Designing a nanobody against a Bacillales glyoxalase

This site on a Bacillales glyoxalase poses a mixed chemical problem. Apolar side chains on helices and loops lie beside acidic residues and exposed backbone, so a binder must cover greasy surface while giving partners to the polar groups it shields from water. All structures and effects on binding here are computed, not measured.

Target sequence: MNMIKGLLHAQITIPTGAEKEARAFYCDVLGLEEVSKPASLIDREGFWLKAGDRTLFVGVSDTEGRNAYLSYEVANIDDMRERLQSYGILLKECKAIPDYERFECFDPFGNILEFIMPISAFTYCS

Starting nanobody: QVQLQESGGGLVQAGGSLRLSCTTSGLTLSQLVHSWFRQAPGEEREFVGAIRVLFGFIDYADSVKGRFTISRDNAKNTFYLQMNSLKTEDTAVYYCAAGRVYYWRRAETYEYWGQGTQVTVSS

A model of the two together, with the target as the first chain:
Amino acid sequence: MNMIKGLLHAQITIPTGAEKEARAFYCDVLGLEEVSKPASLIDREGFWLKAGDRTLFVGVSDTEGRNAYLSYEVANIDDMRERLQSYGILLKECKAIPDYERFECFDPFGNILEFIMPISAFTYCS
Amino acid sequence: QVQLQESGGGLVQAGGSLRLSCTTSGLTLSQLVHSWFRQAPGEEREFVGAIRVLFGFIDYADSVKGRFTISRDNAKNTFYLQMNSLKTEDTAVYYCAAGRVYYWRRAETYEYWGQGTQVTVSS
């Protein structure tokens, strides 16, 4: 019996007034597609992004504790590294995990992003 | 060693203008946020405005929006506060701050501060 069917979406927060900058980072730099707000949440500040088969809510909150840590699987980690560096974004090169390459950075608001790519995943395709 | 130094303060009549400068040393423009705060006697430090260096977005306090302008000169490691249409309520010591801060309106989150420059607006 599968009591939990999966993760429906994740949420990060940004401060009041930061939506344009958040779109510049998440949509223009990272390339995530903005999608429509759910009708039940049309009055809630923020915006929704699609990341593959899942969604990310970028919500507005001025409380302390902006500590989201999300992992983003990427198709080409060198391309992502180069793109982020071209914007002057500081990267934290992380200790390698077997069969994965990865690094971290901060968004402009203190949320942590990990970018990760399986190195050997394609050797098992048939 | 990180140092911030304000300059350009002084006495000005209401309706007048002043331009403050904040020169940095020991910091690169890769620092995420530069900001201006001000403090009148007996009050807490008040947010005036900030520039977020990565994309150049600028946030102003409502009380100064439309009258004050923040700009930067990357070659000189200098940030500016152009203050127009000054009011007596703008009288304060103005401070420059910088850091990798994520709650840029909150003074307590900044690691580096200048010494302050007095702005006095007379009626």

Numbering is sequential along each chain, with no antibody scheme. Every edit is in the binder and is made on the best design so far.

Step 1 makes Q31N and Y103F. Q31, in CDR1, has no lasting contact, while Y103, in CDR3, rests against target E64 and R66 and hydrogen-bonds to the R66 backbone. Compared with the starting design, the pair produces looser predicted binding. The variant cannot be placed reliably on the target. Losing the tyrosine hydroxyl may matter in this setting, but the two edits are not separated.

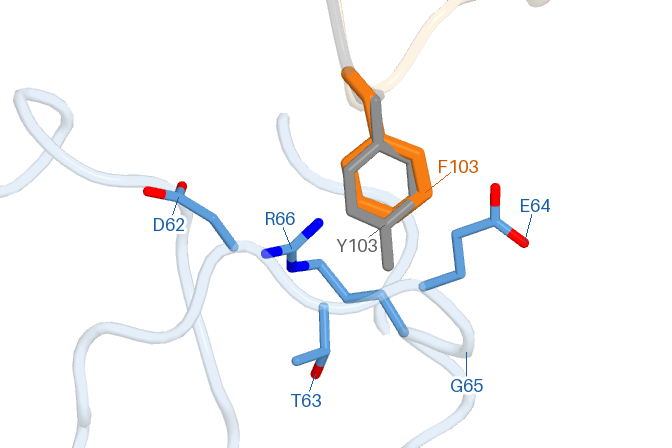
Y103F, overlaid on the earlier pose near target D62, E64 and R66, with the old side chain gray, the new one orange and target residues blue. Dashes in these pictures mark polar contacts in a single prediction; the text follows the consensus of the predictions, so the two can differ.

Step 2 makes R52L and L54I in CDR2. R52 forms a salt bridge with target E21 and a hydrogen bond to the P108 backbone, and L54 lies against target I89. Once assessed, this binder is predicted to underperform the best design so far. Its position is uncertain, plausibly because leucine can supply neither of arginine's polar bonds.

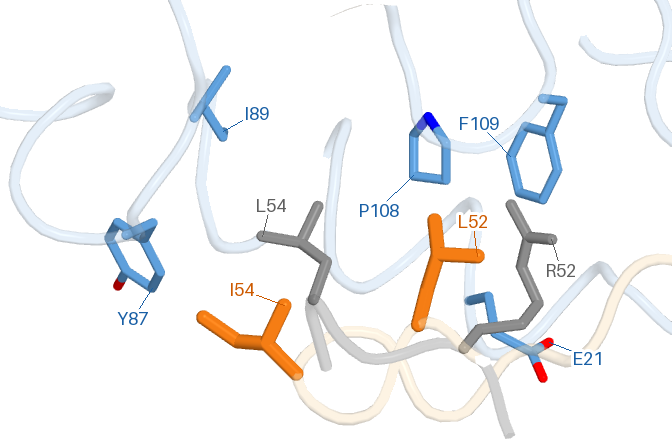
R52L and L54I near target E21, I89 and P108.

Step 3 makes R100K, Y102F and Y103E in CDR3. R100 touches target L90, Y102 covers target F106 and P108 to G110, and Y103 meets target E64 and R66. With the best design so far as the baseline, the edits lower predicted affinity. No dependable pose emerges. A glutamate beside target E64 could be repelled, though any of the three edits may contribute.

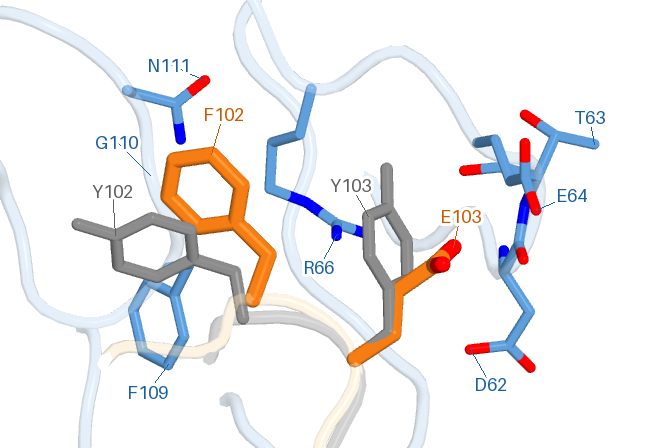
Y102F and Y103E, overlaid on the earlier pose near target E64, R66 and F109.

Step 4 makes F55M, R100I and Y102K. F55, in CDR2, sits against an apolar patch of target A24, F25, V29 and Y87, while R100 meets target L90 and Y102 lies by target F109. Think of this set as a predicted downgrade to binding. The binding mode is unresolved. Flexible methionine may fit the patch less well than a flat ring, but two other contacts change with it.

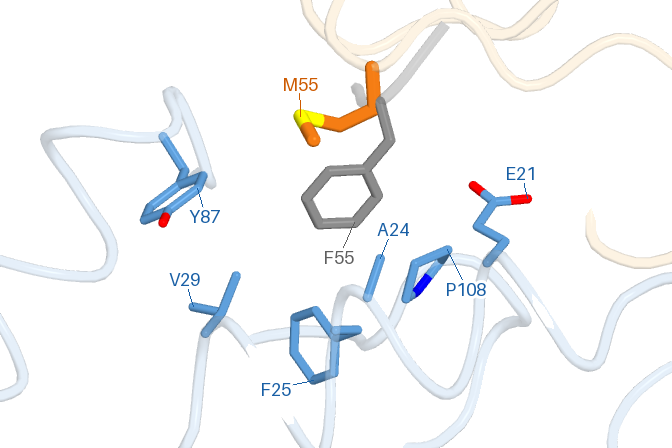
F55M, overlaid on the earlier pose near target A24, F25, V29 and Y87.

Step 5 makes Q31N and Y102R. Q31 has no regular partner, and Y102 lies over target F106 and P108 to G110. The double mutant should, by prediction, bind far more avidly than the best design so far, and both edits are carried forward.

R102 hydrogen-bonds to target T13 and N67 and to the backbone of T13 and F109, and rests against P15 and F109. N31 grazes target F106 and D107. Binder R52 trades its packing against target P108 for F109, while binder Y103 reaches target P15 and W104 reaches target A18. Arginine's long stem and multiple hydrogen-bond donors seem well suited to this partly polar spot. It is the likelier source of the gain, although neither edit is tested alone.

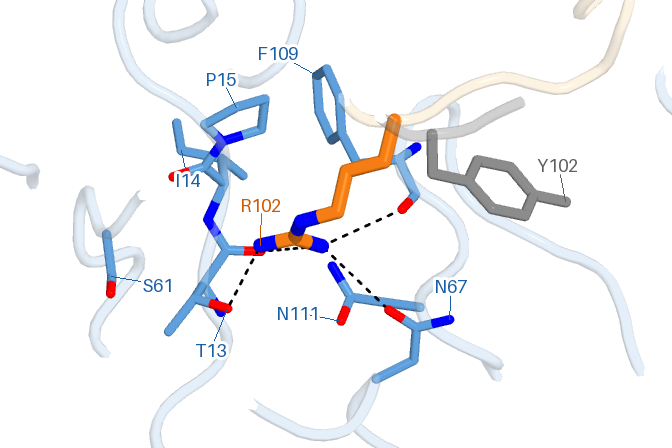
Y102R near target T13, P15, N67 and F109.

Step 6 makes R52Y and F55Y. R52 bonds to target E21 and the P108 backbone, and F55 covers the patch around target F25. The entry for this pair is a large predicted regression from the best design so far. No trustworthy placement is found. The salt bridge is no longer possible and a hydroxyl would enter apolar surroundings, and either could be costly.

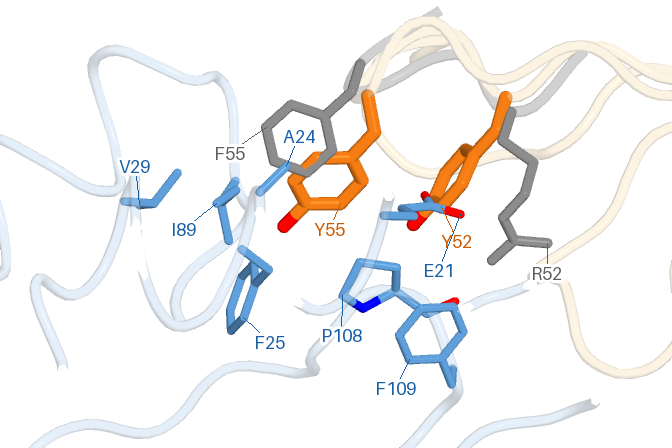
R52Y and F55Y, overlaid on the earlier pose near target E21, F25 and P108.

Step 7 makes L29P, H34L and Y103F. In CDR1, L29 brushes target L90 and H34 has no persistent contact. Y103 now lies against target P15 and D62. Compared with the best design so far, the trio produces tighter predicted binding, and all three edits are kept.

F103 retains both contacts and adds target E64. Neither P29 nor L34 steadily touches the target, but binder S30 settles against target L90, so they may act by shaping CDR1. The credit cannot be divided. Y103F also appears in the loss at step 1, when the tyrosine had a backbone hydrogen bond, and may be easier to accept now that this bond is absent.

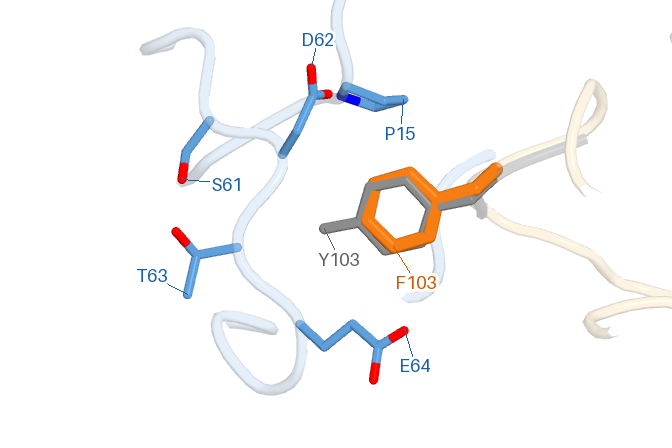
Y103F near target P15, D62 and E64.

Step 8 makes F55I and F103I. F55 spans target E21, A24, F25, V29 and Y87, and F103 meets target P15, D62 and E64. On assessment, the binder is predicted to fall far short of the best design so far. It has no well-defined position. Isoleucine keeps the apolar character but probably cannot match the broad face of a ring at one or both sites.

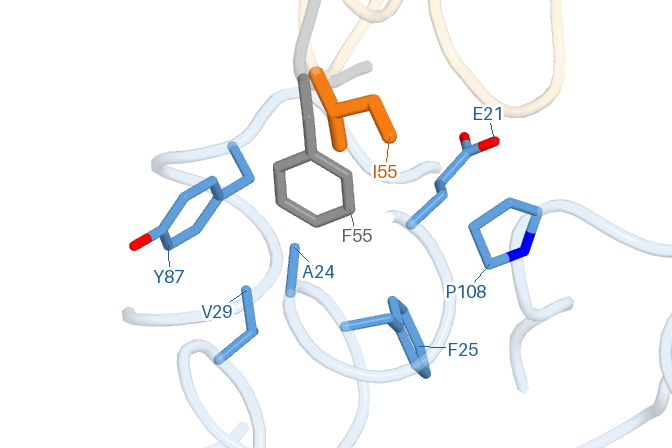
F55I, overlaid on the earlier pose near target A24, F25, V29 and Y87.

Step 9 makes F57S and R100I. F57, in CDR2, lies along target K20, E21 and A24, and R100 now only skims target L90. Against the best design so far, the edits sharply lower predicted affinity. S57 just reaches target E21, and I100 meets target F106. Binder S30 gains backbone bonds to target Y87 and G88, but N31 loses its bond to target D107 and F55 leaves target Y87. Uncovering the helix probably costs more than the new contacts return.

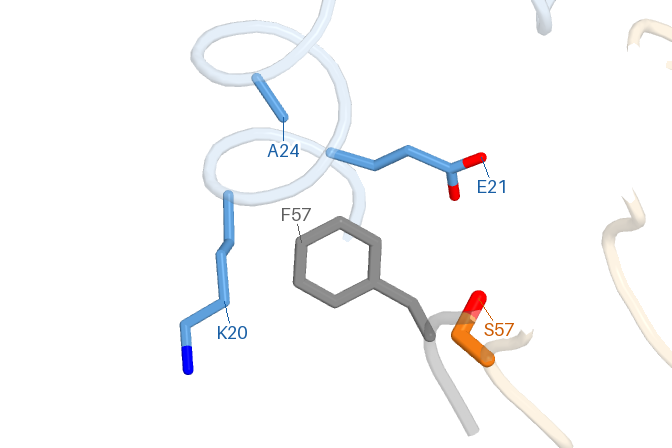
F57S near target K20, E21 and A24.

Step 10 makes S30I and F55V. S30 touches target L90 and hydrogen-bonds to its backbone, and F55 occupies the apolar patch. Think of the pair as a major downgrade to predicted binding. The pose is left in doubt. Isoleucine has no hydroxyl to offer, and valine is likely too short to span the patch.

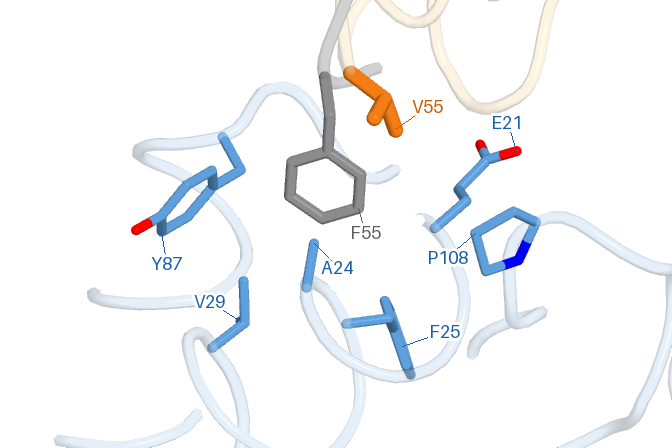
F55V, overlaid on the earlier pose near target A24, F25, V29 and Y87.

Step 11 makes T28I and F55W. T28, in CDR1, lightly touches target L90, and F55 sits against target F25 and its neighbors. This mutant is expected to bind much less avidly than the best design so far. Its placement is unreliable. Tryptophan may be too bulky, which would mean that shape matters here as well as aromatic character.

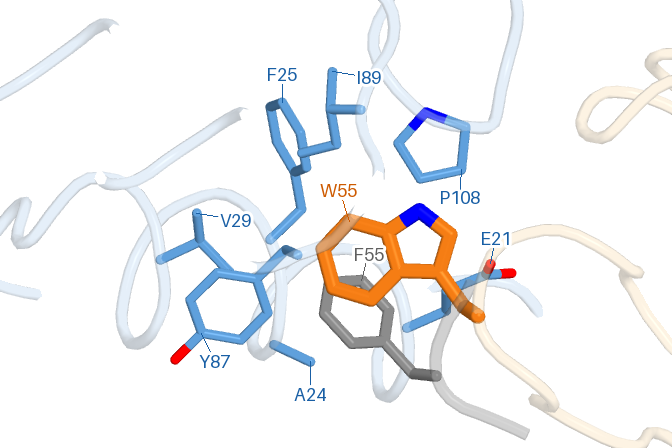
F55W near target F25, V29, Y87 and I89.

Step 12 makes F55V and T109K. F55 covers the same patch, while binder T109, in CDR3, has no consistent contact. This entry is a steep predicted regression from the best design so far. No clear binding mode appears. Since T109 lies off the interface, valine is the stronger suspect, though an indirect effect of lysine remains possible.

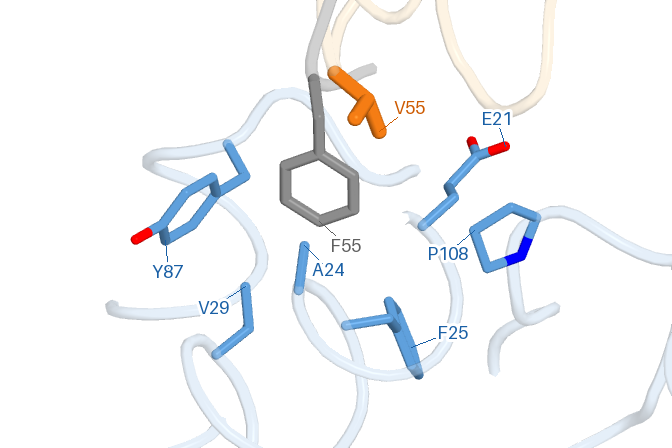
F55V, overlaid on the earlier pose near target E21, F25, V29 and Y87.

Step 13 makes S30I and R100I. Both old residues meet target L90, S30 with a hydrogen bond to its backbone and R100 only faintly. Compared with the best design so far, the pair produces far looser predicted binding. I30 still rests on L90 but lacks the bond, and I100 grazes target F106 and G110. The lost bond may contribute, but the contacts hardly explain so large a drop.

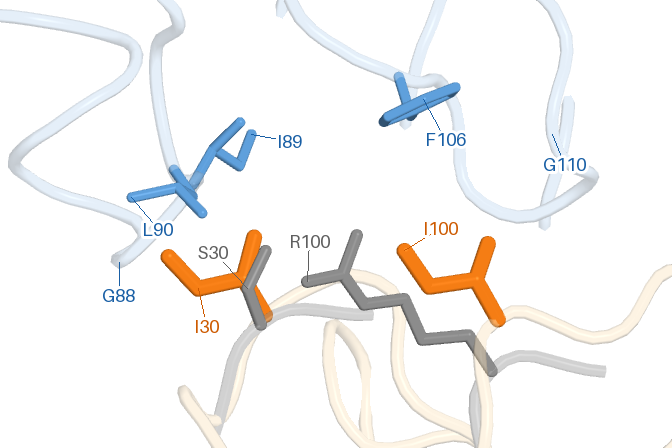
S30I and R100I near target L90, F106 and G110.

Step 14 makes R52L and L54K. R52 pairs with target E21 and the P108 backbone, and L54 nestles against target Y87 and I89. When assessed, the binder is predicted to underperform the best design so far by a wide margin. It cannot be positioned with confidence. The edits remove a charge from beside an acid and put one against apolar residues, and both changes are likely unfavorable.

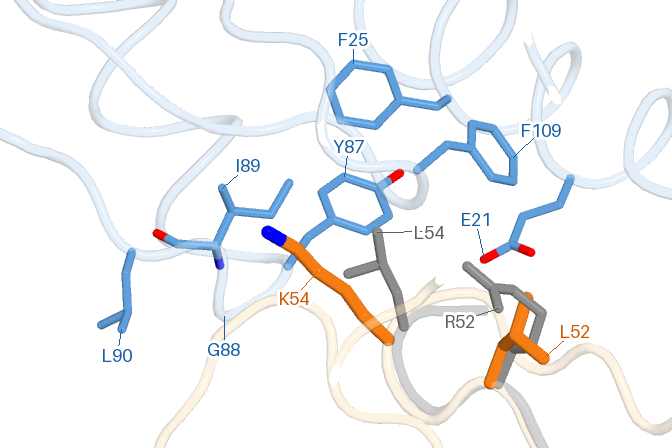
R52L and L54K, overlaid on the earlier pose near target E21, Y87 and I89.

Step 15 makes T28G and F57T. T28 brushes target L90, and F57 covers target K20, E21 and A24. Taking the best design so far as the baseline, the edits greatly lower predicted affinity. G28 makes no lasting contact, and T57 hydrogen-bonds to target E21. Despite a few gains elsewhere, binder F55 loses target Y87 and R102 loses its bond to the target F109 backbone. As with serine in step 9, a small polar residue seems a poor substitute for the ring.

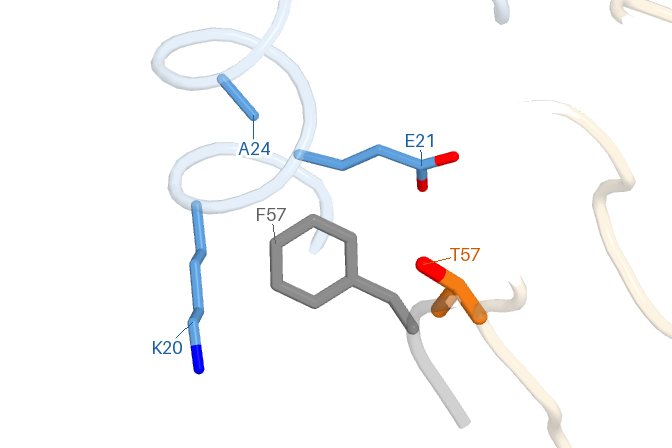
F57T near target K20, E21 and A24.

Step 16 makes F55V, R100I and R105S. F55 holds the apolar patch, R100 skims target L90, and R105, in CDR3, has no steady partner. Think of the set as a severe predicted downgrade to binding. The binder shifts, leaving V55 against only target E21 and P108. I100 meets target L90 and F106 and S105 hydrogen-bonds to target E64, but binder N31 loses its bond to target D107. The new contacts apparently cannot make up for the vacated patch.

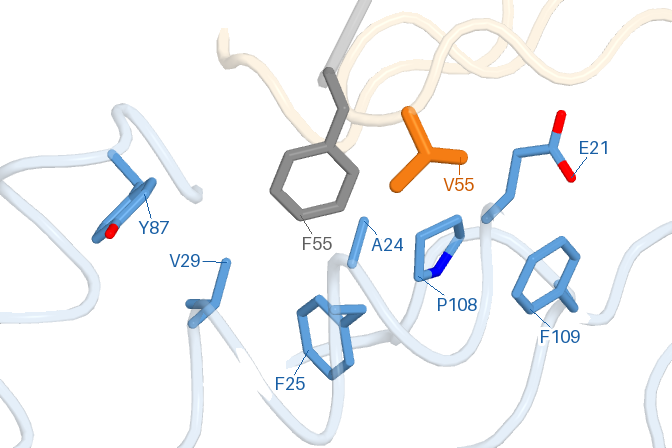
F55V near target E21, F25, Y87 and P108.

The best design overall is the one from step 7. It carries L29P, Q31N, H34L, Y102R and Y103F, has a confidently modelled interface, and is predicted to bind far better than the start.

Final nanobody: QVQLQESGGGLVQAGGSLRLSCTTSGLTPSNLVLSWFRQAPGEEREFVGAIRVLFGFIDYADSVKGRFTISRDNAKNTFYLQMNSLKTEDTAVYYCAAGRVRFWRRAETYEYWGQGTQVTVSS

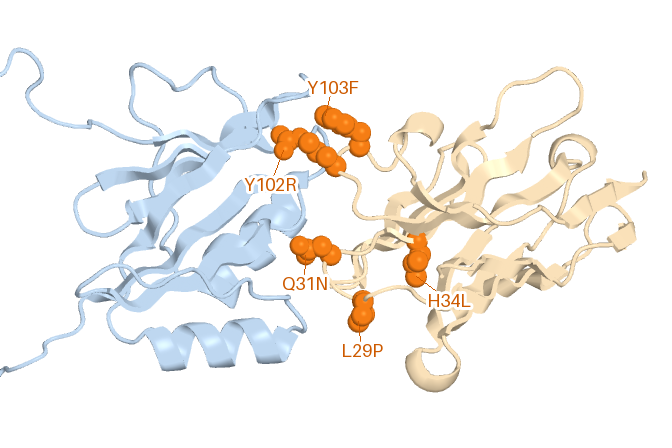
The whole final complex, with the target pale blue, the binder pale orange and side chains that differ from the start as orange spheres.

Because the edits always come in groups, the preferences at single positions are inferences. In CDR2, the predictions favor phenylalanine at 55 on the patch around target F25, leucine at 54 against target Y87 and I89, a ring at 57 along the helix, and arginine at 52 for target E21 and the P108 backbone. In CDR3, they favor arginine at 102 bonding to target T13, N67 and F109, with aromatic F103 and W104 around target P15. Binder R106 pairs with target E64, though neither it nor W104 is ever varied. In CDR1, they favor small polar residues, with S30 bonding to the backbone of target L90 and N31 to that of target F106 and D107.

The predictions argue against smaller, larger or more polar replacements for F55, small polar residues at 57, and removing the charge at 52 or the hydroxyl at 30. Every variant that replaces R100 also fares worse, although its light contact does not explain why. Overall, this target appears to want well-fitted rings on its apolar surfaces and hydrogen-bond donors for its exposed backbone.